The binder covers a helical stretch near the target's C-terminus, where hydrophobic side chains lie among lysines and arginines, and reaches a neighbouring strand and loop. The target is a DUF3006 domain-containing protein from Nitrososphaera: MEVVKASLDRFEGNYAVVYSDDGKKFDVPKDMIGAKAGSRIRLYIEGSKIFRVEVDSKATDEALDKVRKKYGRLKRGDHLL

The starting design, a 93-residue minibinder, is: NSEDLLEEFVNMLKDLVKWLEDAIKELDKYAKKFSKDAKKRAKELKKEAEELIKAAKEFLKGPDVNRIALAFKLIIQMEDLIEEIYDHIKANQ

Predicted starting complex, target first:
């Protein structure tokens, strides 16, 4: 059994396109995913088959929070000379 | 919801394009006095910034909620690069 960390990139028809952190592409049936594009995902792989997909809601929320905080700093001009 | 998030990301991308363009202008201005090695790095940073700006502008032509992960990735990369450009200027001014 292998656990692969990935991100949900987009939906195409009945599949979600997911990229692992090392760049490998997976086409995951929509039925296995209850997440939106941008979500952090764990893929559970046995042999060459994905048998479980989990949304990492905490990692997803943390990543979004970091982006929003940095955007705020840039908007204030904290980076400027 | 996804539509609200898309709207937020579109607004962020619009600002980040402008701020990254401003960062490039500042980099070019200060690079005139940089060392040879610092000028080389500045050219690399500028090239990377131009590529991100192009990608962000392309996304903004037709924002698609199904491609929100691309928008998020671009936001991360653009934010990091703006800070890196200004850090490079500060280190070499």
């Amino acid at each position: 059994m292998e656990v692969v960390k990935a991100s949900l990139d987009r939906f195409e028809g009945n599949y979600a396109v997911v990229y692992s952190d090392d760049g490998k592409k997976f086409d995951v049936p929509k039925d296995m995913i209850g997440a939106k594009a941008g979500s952090r995902i764990r893929l559970y792989i046995e042999g060459s088959k994905i048998f479980r997909v989990e949304v990492d809601s905490k990692a997803t929320d943390e990543a979004l929070d970091k982006v929003r905080k940095k955007y705020g700093r840039l908007k204030r001009g904290d980076h400027l000379l | 919801n996804s539509e609200d998030l898309l709207e937020e990301f579109v607004n962020m991308l619009k600002d980040l394009v402008k701020w990254l363009e401003d960062a490039i202008k500042e980099l070019d201005k200060y690079a005139k006095k940089f060392s040879k090695d610092a000028k080389k790095r500045a050219k690399e940073l500028k090239k990377e910034a131009e590529e991100l700006i192009k990608a962000a502008k392309e996304f903004l032509k037709g924002p698609d909620v199904n491609r929100i992960a691309l928008a998020f990735k671009l936001i991360i990369q653009m934010e990091d690069l703006i800070e890196e450009i200004y850090d490079h200027i500060k280190a070499n001014q």

All structures and binding effects here are computed, and experiments might show otherwise. Each variant changes the binder and is compared with the reference, the best design so far.

Changing Phe9 to His and Ile89 to Lys leaves predicted binding about equal: true or false? False; it improves, and this variant becomes the reference. In helix 1, His9 only grazes target Leu64, where Phe9 packed. In helix 3, position 89 lets go of target Leu81. Meanwhile the binder's loop engages: Asn66 hydrogen-bonds to the backbone of target Phe11, and Arg67 lies against target Arg10 despite their like charges. These gains may outweigh the losses, but neither change can be credited alone.

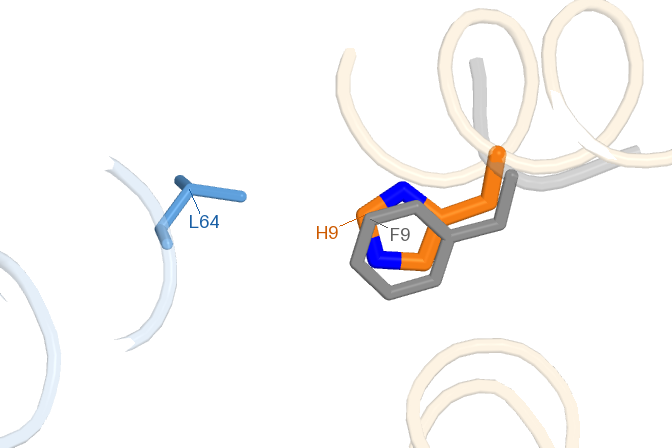
Phe9 to His is shown beside target Leu64, with the old side chain gray, the new orange and the target blue. The close-ups each come from a single predicted structure, whose polar contacts are dashed; some don't hold up in repeat predictions, and the text doesn't count them.

Does changing Asn11 to Gln and Ile68 to Leu raise or lower predicted affinity? It lowers it. Position 11 still skims target Tyr71, and position 68 still rests on target Ala37. Binder Arg67 stops packing against target Arg10, perhaps because leucine's different branching disturbs the adjacent loop.

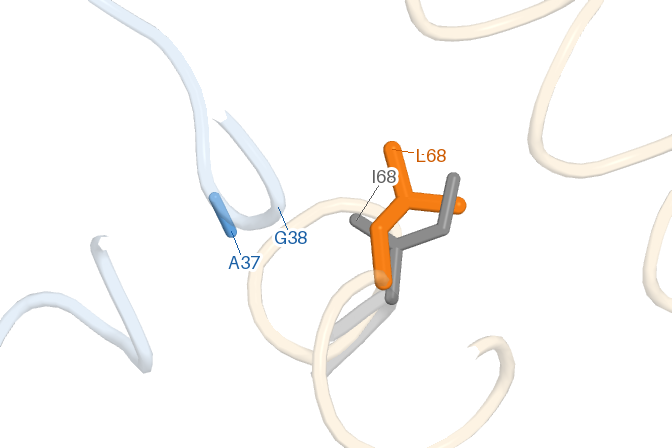
Ile68 to Leu appears with target Ala37 and Gly38.

Asp22 to Glu with Glu79 to Gln makes a better predicted binder: agree or disagree? Disagree; it is about equal, and the reference stays. Position 22 has no lasting target contact either way. In helix 3, Gln79 hydrogen-bonds to the target backbone at Val67 instead of Tyr71 and keeps packing against target Lys70 and Leu74, suggesting that the negative charge is dispensable.

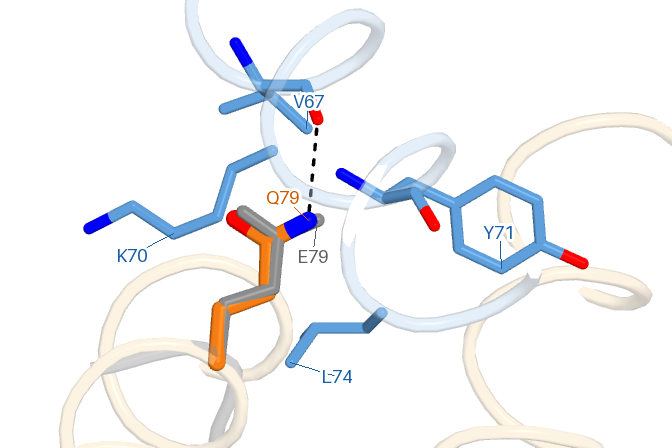
Glu79 to Gln is drawn among target Val67, Lys70, Tyr71 and Leu74.

Is a variant with Glu8 to Pro and Met12 to Leu predicted to bind worse? Yes, far worse. Glu8's salt bridge to target Arg68 disappears, and position 12 trades that arginine for target Lys70. The binder shifts, losing contacts with target Asp9, Phe11 and Ala37. Proline lacks a backbone amide hydrogen and may distort helix 1.

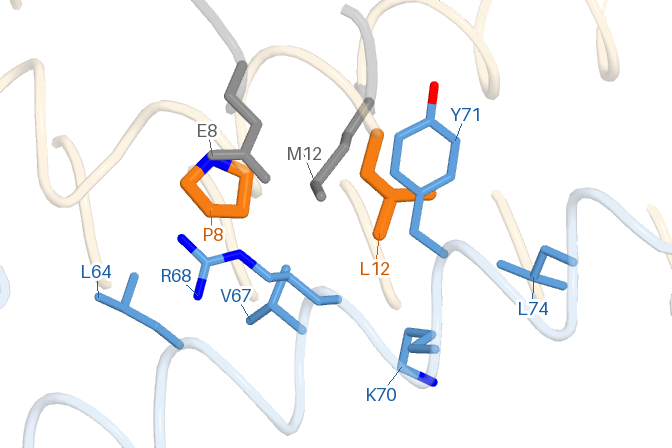
Glu8 to Pro and Met12 to Leu appear with target Leu64, Val67, Arg68, Lys70 and Tyr71.

True or false: Phe72 to Leu with Glu79 to Leu roughly preserves modelled binding? False; it weakens. In helix 3, Phe72's ring covers target Ala63, Leu64 and Val67, whereas the smaller leucine merely brushes target Gly38 and Leu64. Leu79 still packs, but its side chain cannot hydrogen-bond. Either loss could matter.

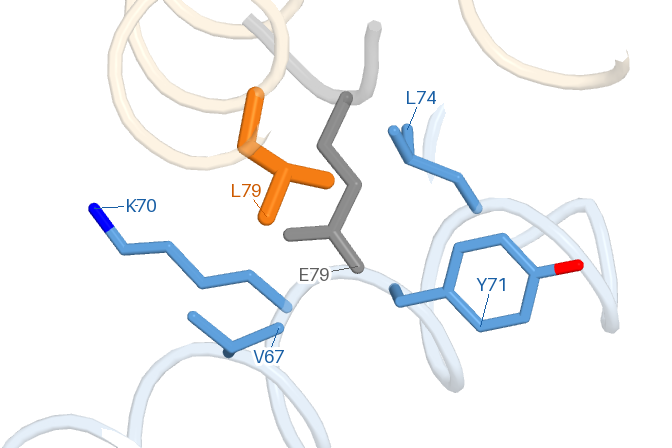
Glu79 to Leu is shown with target Val67, Lys70, Tyr71 and Leu74.

Is computed affinity gained or lost on changing Ile76 to Leu and Glu79 to Arg? Much is lost. Position 76 keeps touching target Val67, but Arg79 gives up the backbone hydrogen bond and brings positive charge near target Arg73, so repulsion plausibly contributes. Binder Asn66 also loses its bond to target Phe11.

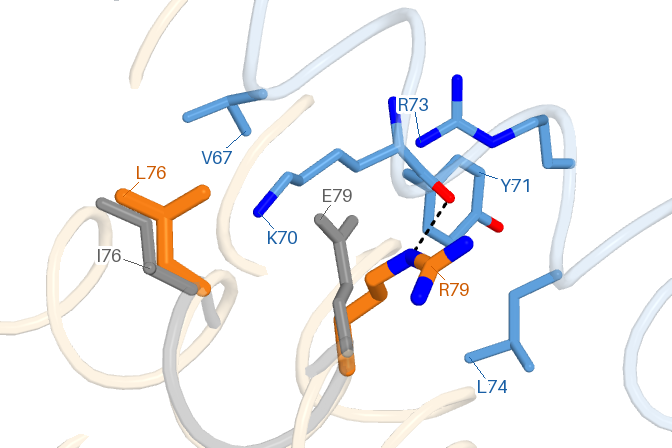
Ile76 to Leu and Glu79 to Arg appear with target Val67, Lys70, Arg73 and Leu74.

His9 to Tyr with Arg67 to Val improves predicted binding: agree or disagree? Disagree; it is far worse. Tyr9 settles against target Leu64, but valine cannot replace Arg67's salt bridge to target Asp9 and makes no stable contact. Binder Asn66 and Ala69 lose contacts with the same strand, suggesting that this anchor matters more than the added packing.

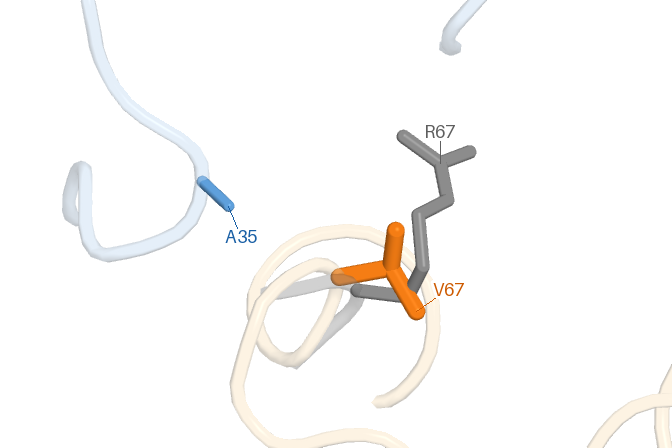
Arg67 to Val is drawn with target Ala35, the old binder overlaid on the new pose.

Does predicted binding suffer with Lys73 to Arg and Glu79 to Gln? No, it improves, and both changes enter the reference. In helix 3, binder Arg73 forms a salt bridge with target Asp9, where lysine had no consistent contact. Gln79 again bonds to the backbone of target Val67. Since the earlier Gln79 variant was neutral, arginine's broad guanidinium group may be what helps, though it is not tested alone.

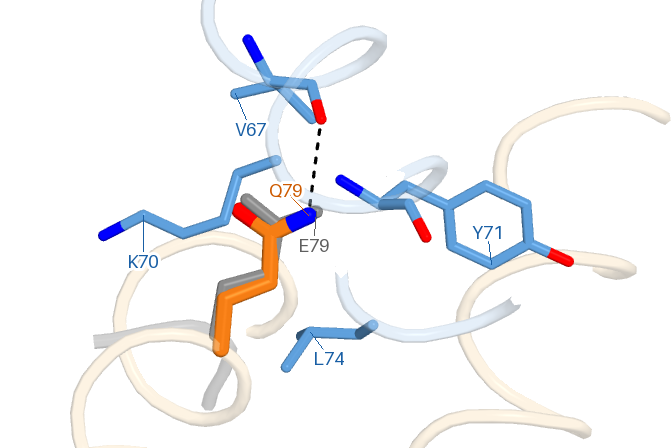
Glu79 to Gln appears beside target Val67, Lys70, Tyr71 and Leu74.

Asn66 to Asp with Ile68 to Leu matches the new reference in predicted binding: true or false? False; it falls far short. Leu68 keeps target Ala37, but Asp66 loses the hydrogen bond to target Phe11, and binder Arg67 leaves target Asp9 and Arg10. Aspartate lacks asparagine's side-chain hydrogen-bond donor and may be repelled by target Asp9.

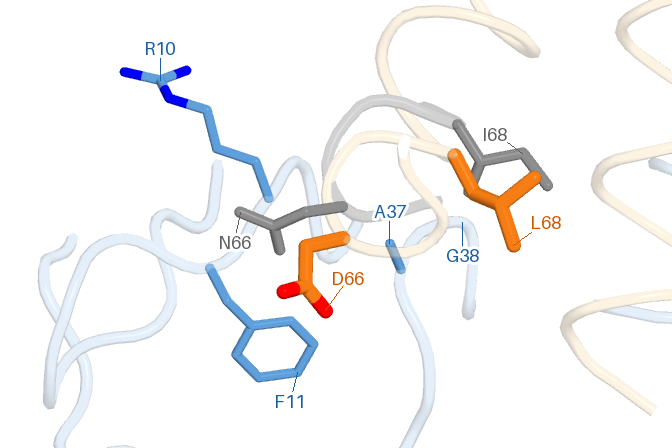
Asn66 to Asp and Ile68 to Leu are shown with target Arg10, Phe11, Ala37 and Gly38.

Would Trp19 to Met with Asn66 to Asp be expected to gain or lose affinity? To lose it. In helix 1, Trp19's broad ring spans target Tyr71, Leu74 and Lys75; methionine reaches only the last two. The binder's loop again loses its bonds to target Phe11 and Asp9. New contacts, including a salt bridge from binder Asp15 to target Lys75, apparently cannot make up the difference.

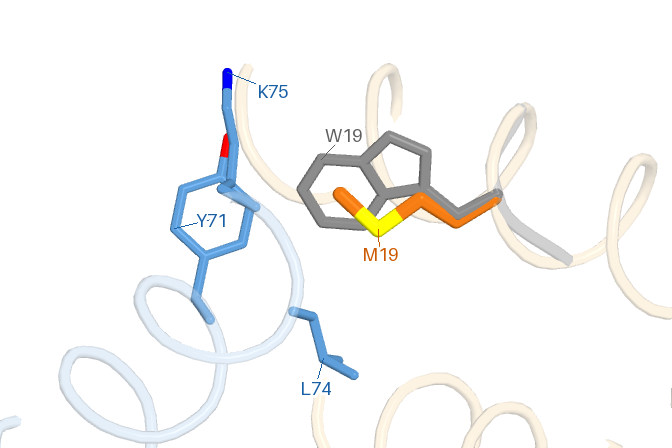
Trp19 to Met is drawn with target Tyr71, Leu74 and Lys75.

Agree or disagree: Glu26 to Gln with Tyr86 to Lys strengthens modelled binding? Disagree; it weakens. Position 26 holds no steady contact. Late in helix 3, Tyr86 lies against target His79 and Leu80, whereas lysine hardly meets the target, and binder Lys90 loses its bonds to the target backbone. The ring may help hold the target's C-terminus in place.

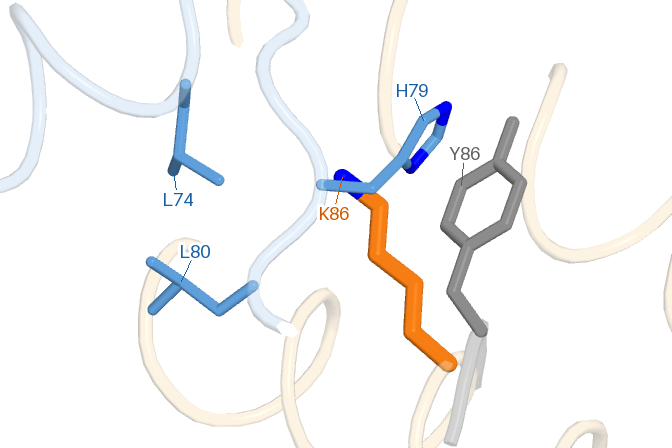
Tyr86 to Lys appears with target Leu74, His79 and Leu80.

Is predicted binding worse with Asn66 to Asp and Ile82 to Ala? Yes, much worse. In helix 3, Ile82 fits against target Leu74 and His79, which alanine seems too short to reach. The loop's bonds to target Phe11 and Asp9 vanish too, so two separate patches suffer.

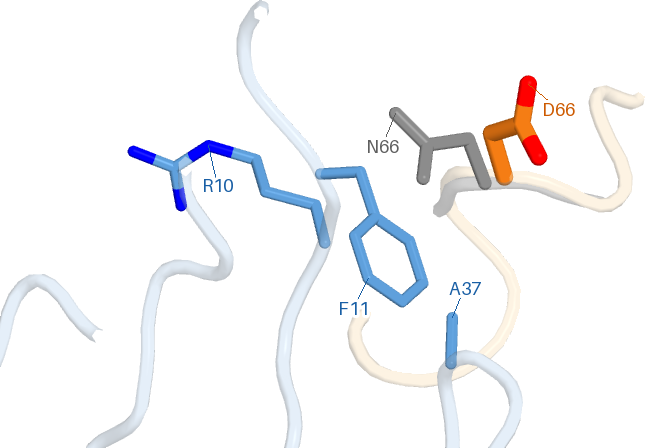
Asn66 to Asp is shown beside target Arg10, Phe11 and Ala37.

Asp15 to Phe with Arg67 to His leaves computed affinity about the same: true or false? False; it drops sharply. The binder cannot be placed reliably, so its new contacts are unknown. In the reference, Asp15 in helix 1 hydrogen-bonds to target Tyr71 and Arg67 pairs with target Asp9, roles that phenylalanine and a mostly neutral histidine are unlikely to fill.

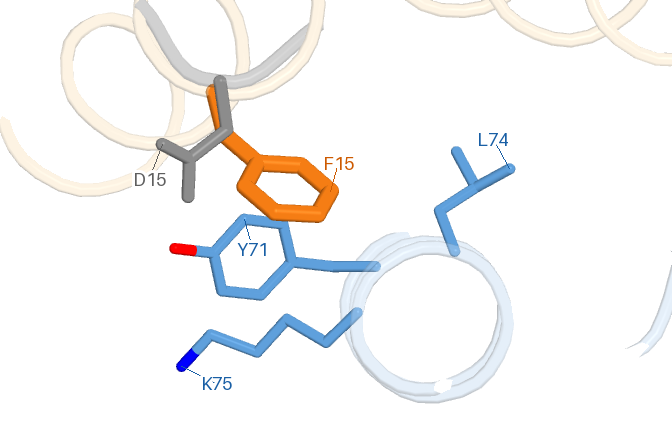
Asp15 to Phe is drawn with target Tyr71, Leu74 and Lys75.

Does predicted affinity rise or fall with Leu5 to Gln and Gln79 to Trp? It falls steeply, with no dependable pose to explain why. Glutamine may suit target Leu64 less well than hydrophobic Leu5 does, while tryptophan may crowd the spot where Gln79 bonds to the target backbone.

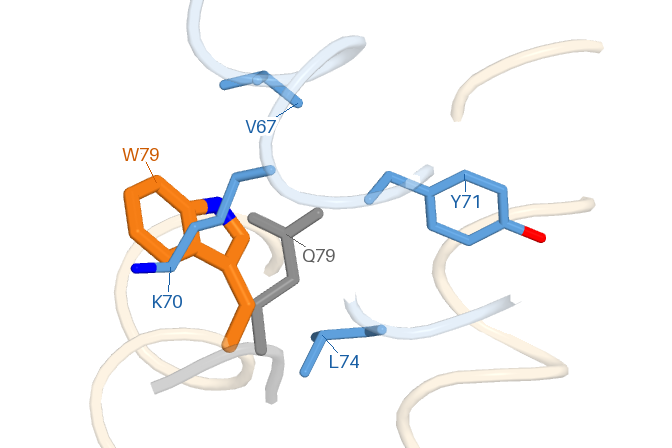
Gln79 to Trp appears among target Val67, Lys70, Tyr71 and Leu74.

Met12 to Phe with Lys90 to Met gives a better predicted binder: agree or disagree? Disagree; it is far worse, and its placement is uncertain. Flexible Met12 nestles among target Val67, Arg68 and Tyr71, where a rigid ring might not fit. Methionine also lacks the amino group that lets Lys90 bond to the backbone of target His79 and Leu81.

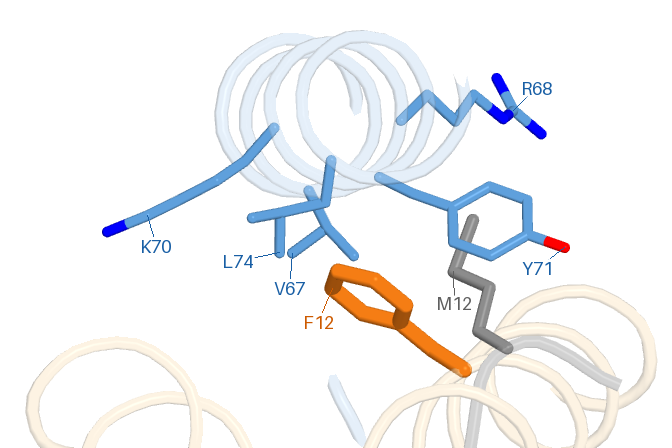
Met12 to Phe is shown with target Val67, Arg68, Lys70, Tyr71 and Leu74.

Do His9 to Tyr and Gln93 to Met worsen modelled binding? Yes, greatly. Terminal position 93 has no regular target partner either way. Tyr9 again presses against target Leu64, while binder Asn66 and Arg67 lose their bonds to the target strand. Phe9 also went with a less engaged loop, hinting that a larger ring here competes with that anchor.

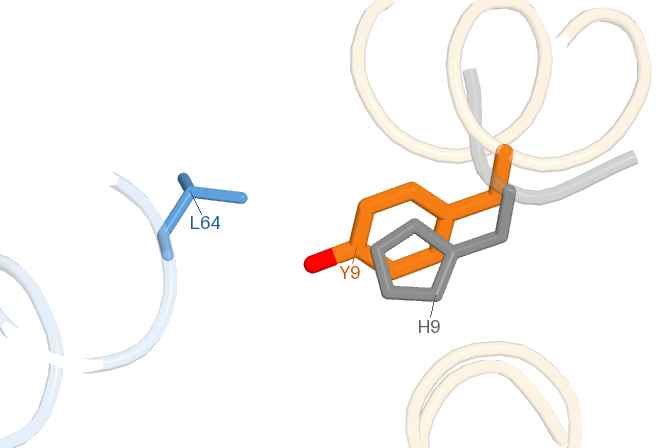
His9 to Tyr appears beside target Leu64.

True or false: Asn11 to Ile with Asp15 to Phe conserves predicted affinity? False; it is far lower, and no trustworthy pose emerges. Asn11 only skims target Tyr71, whereas Asp15 hydrogen-bonds to it. Both Phe15 variants fare badly, suggesting that a small polar residue suits this position, though neither isolates the change.

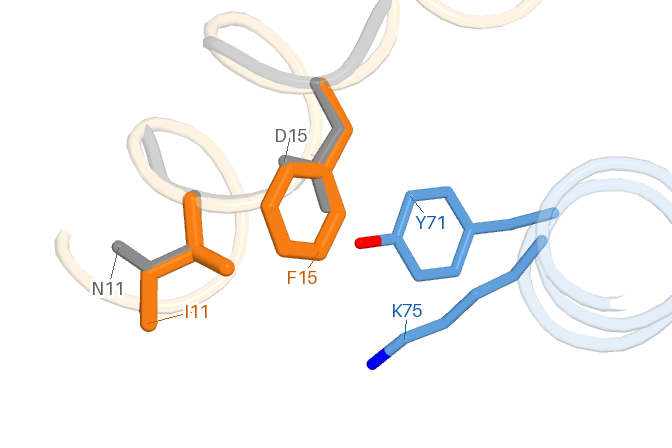
Asn11 to Ile and Asp15 to Phe are drawn with target Tyr71 and Lys75, the variant overlaid on the reference pose.

The best design overall carries Phe9 to His, Lys73 to Arg, Glu79 to Gln and Ile89 to Lys, and is predicted to bind far better than the start: NSEDLLEEHVNMLKDLVKWLEDAIKELDKYAKKFSKDAKKRAKELKKEAEELIKAAKEFLKGPDVNRIALAFRLIIQMQDLIEEIYDHKKANQ

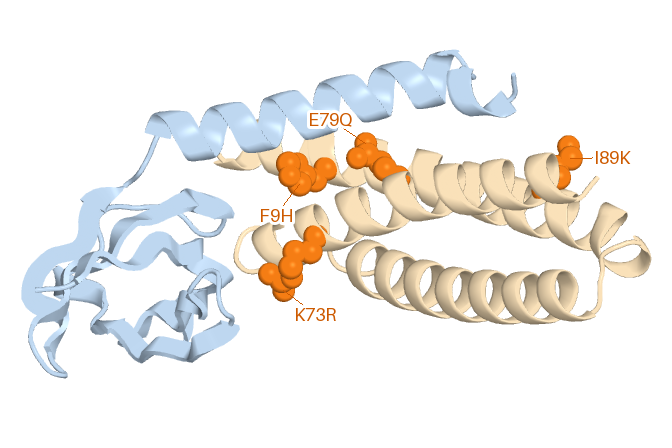
The final complex shows the target in pale blue and the binder in pale orange, with changed side chains as orange spheres.

Along the target's helical surface, the predictions favor hydrophobic packing from binder Leu5, Met12, Ile76 and Ile82, with aromatic rings at Trp19, Phe72 and Tyr86. Around these, binder Glu8, Asp80 and Glu83 meet positive charges, Asp15 and Lys90 supply hydrogen bonds, and glutamine or glutamate at 79 bonds to the target backbone. At the target's strand, they favor a neutral amide at binder position 66 and arginines at 67 and 73 to pair with target Asp9.

Because the changes come in pairs, individual cautions remain inferences. In the binder, the predictions disfavor proline at 8, large rings at 9, 12 or 15, aspartate at 66, a positive or hydrophobic side chain at 79, and smaller replacements at 19, 72 or 82.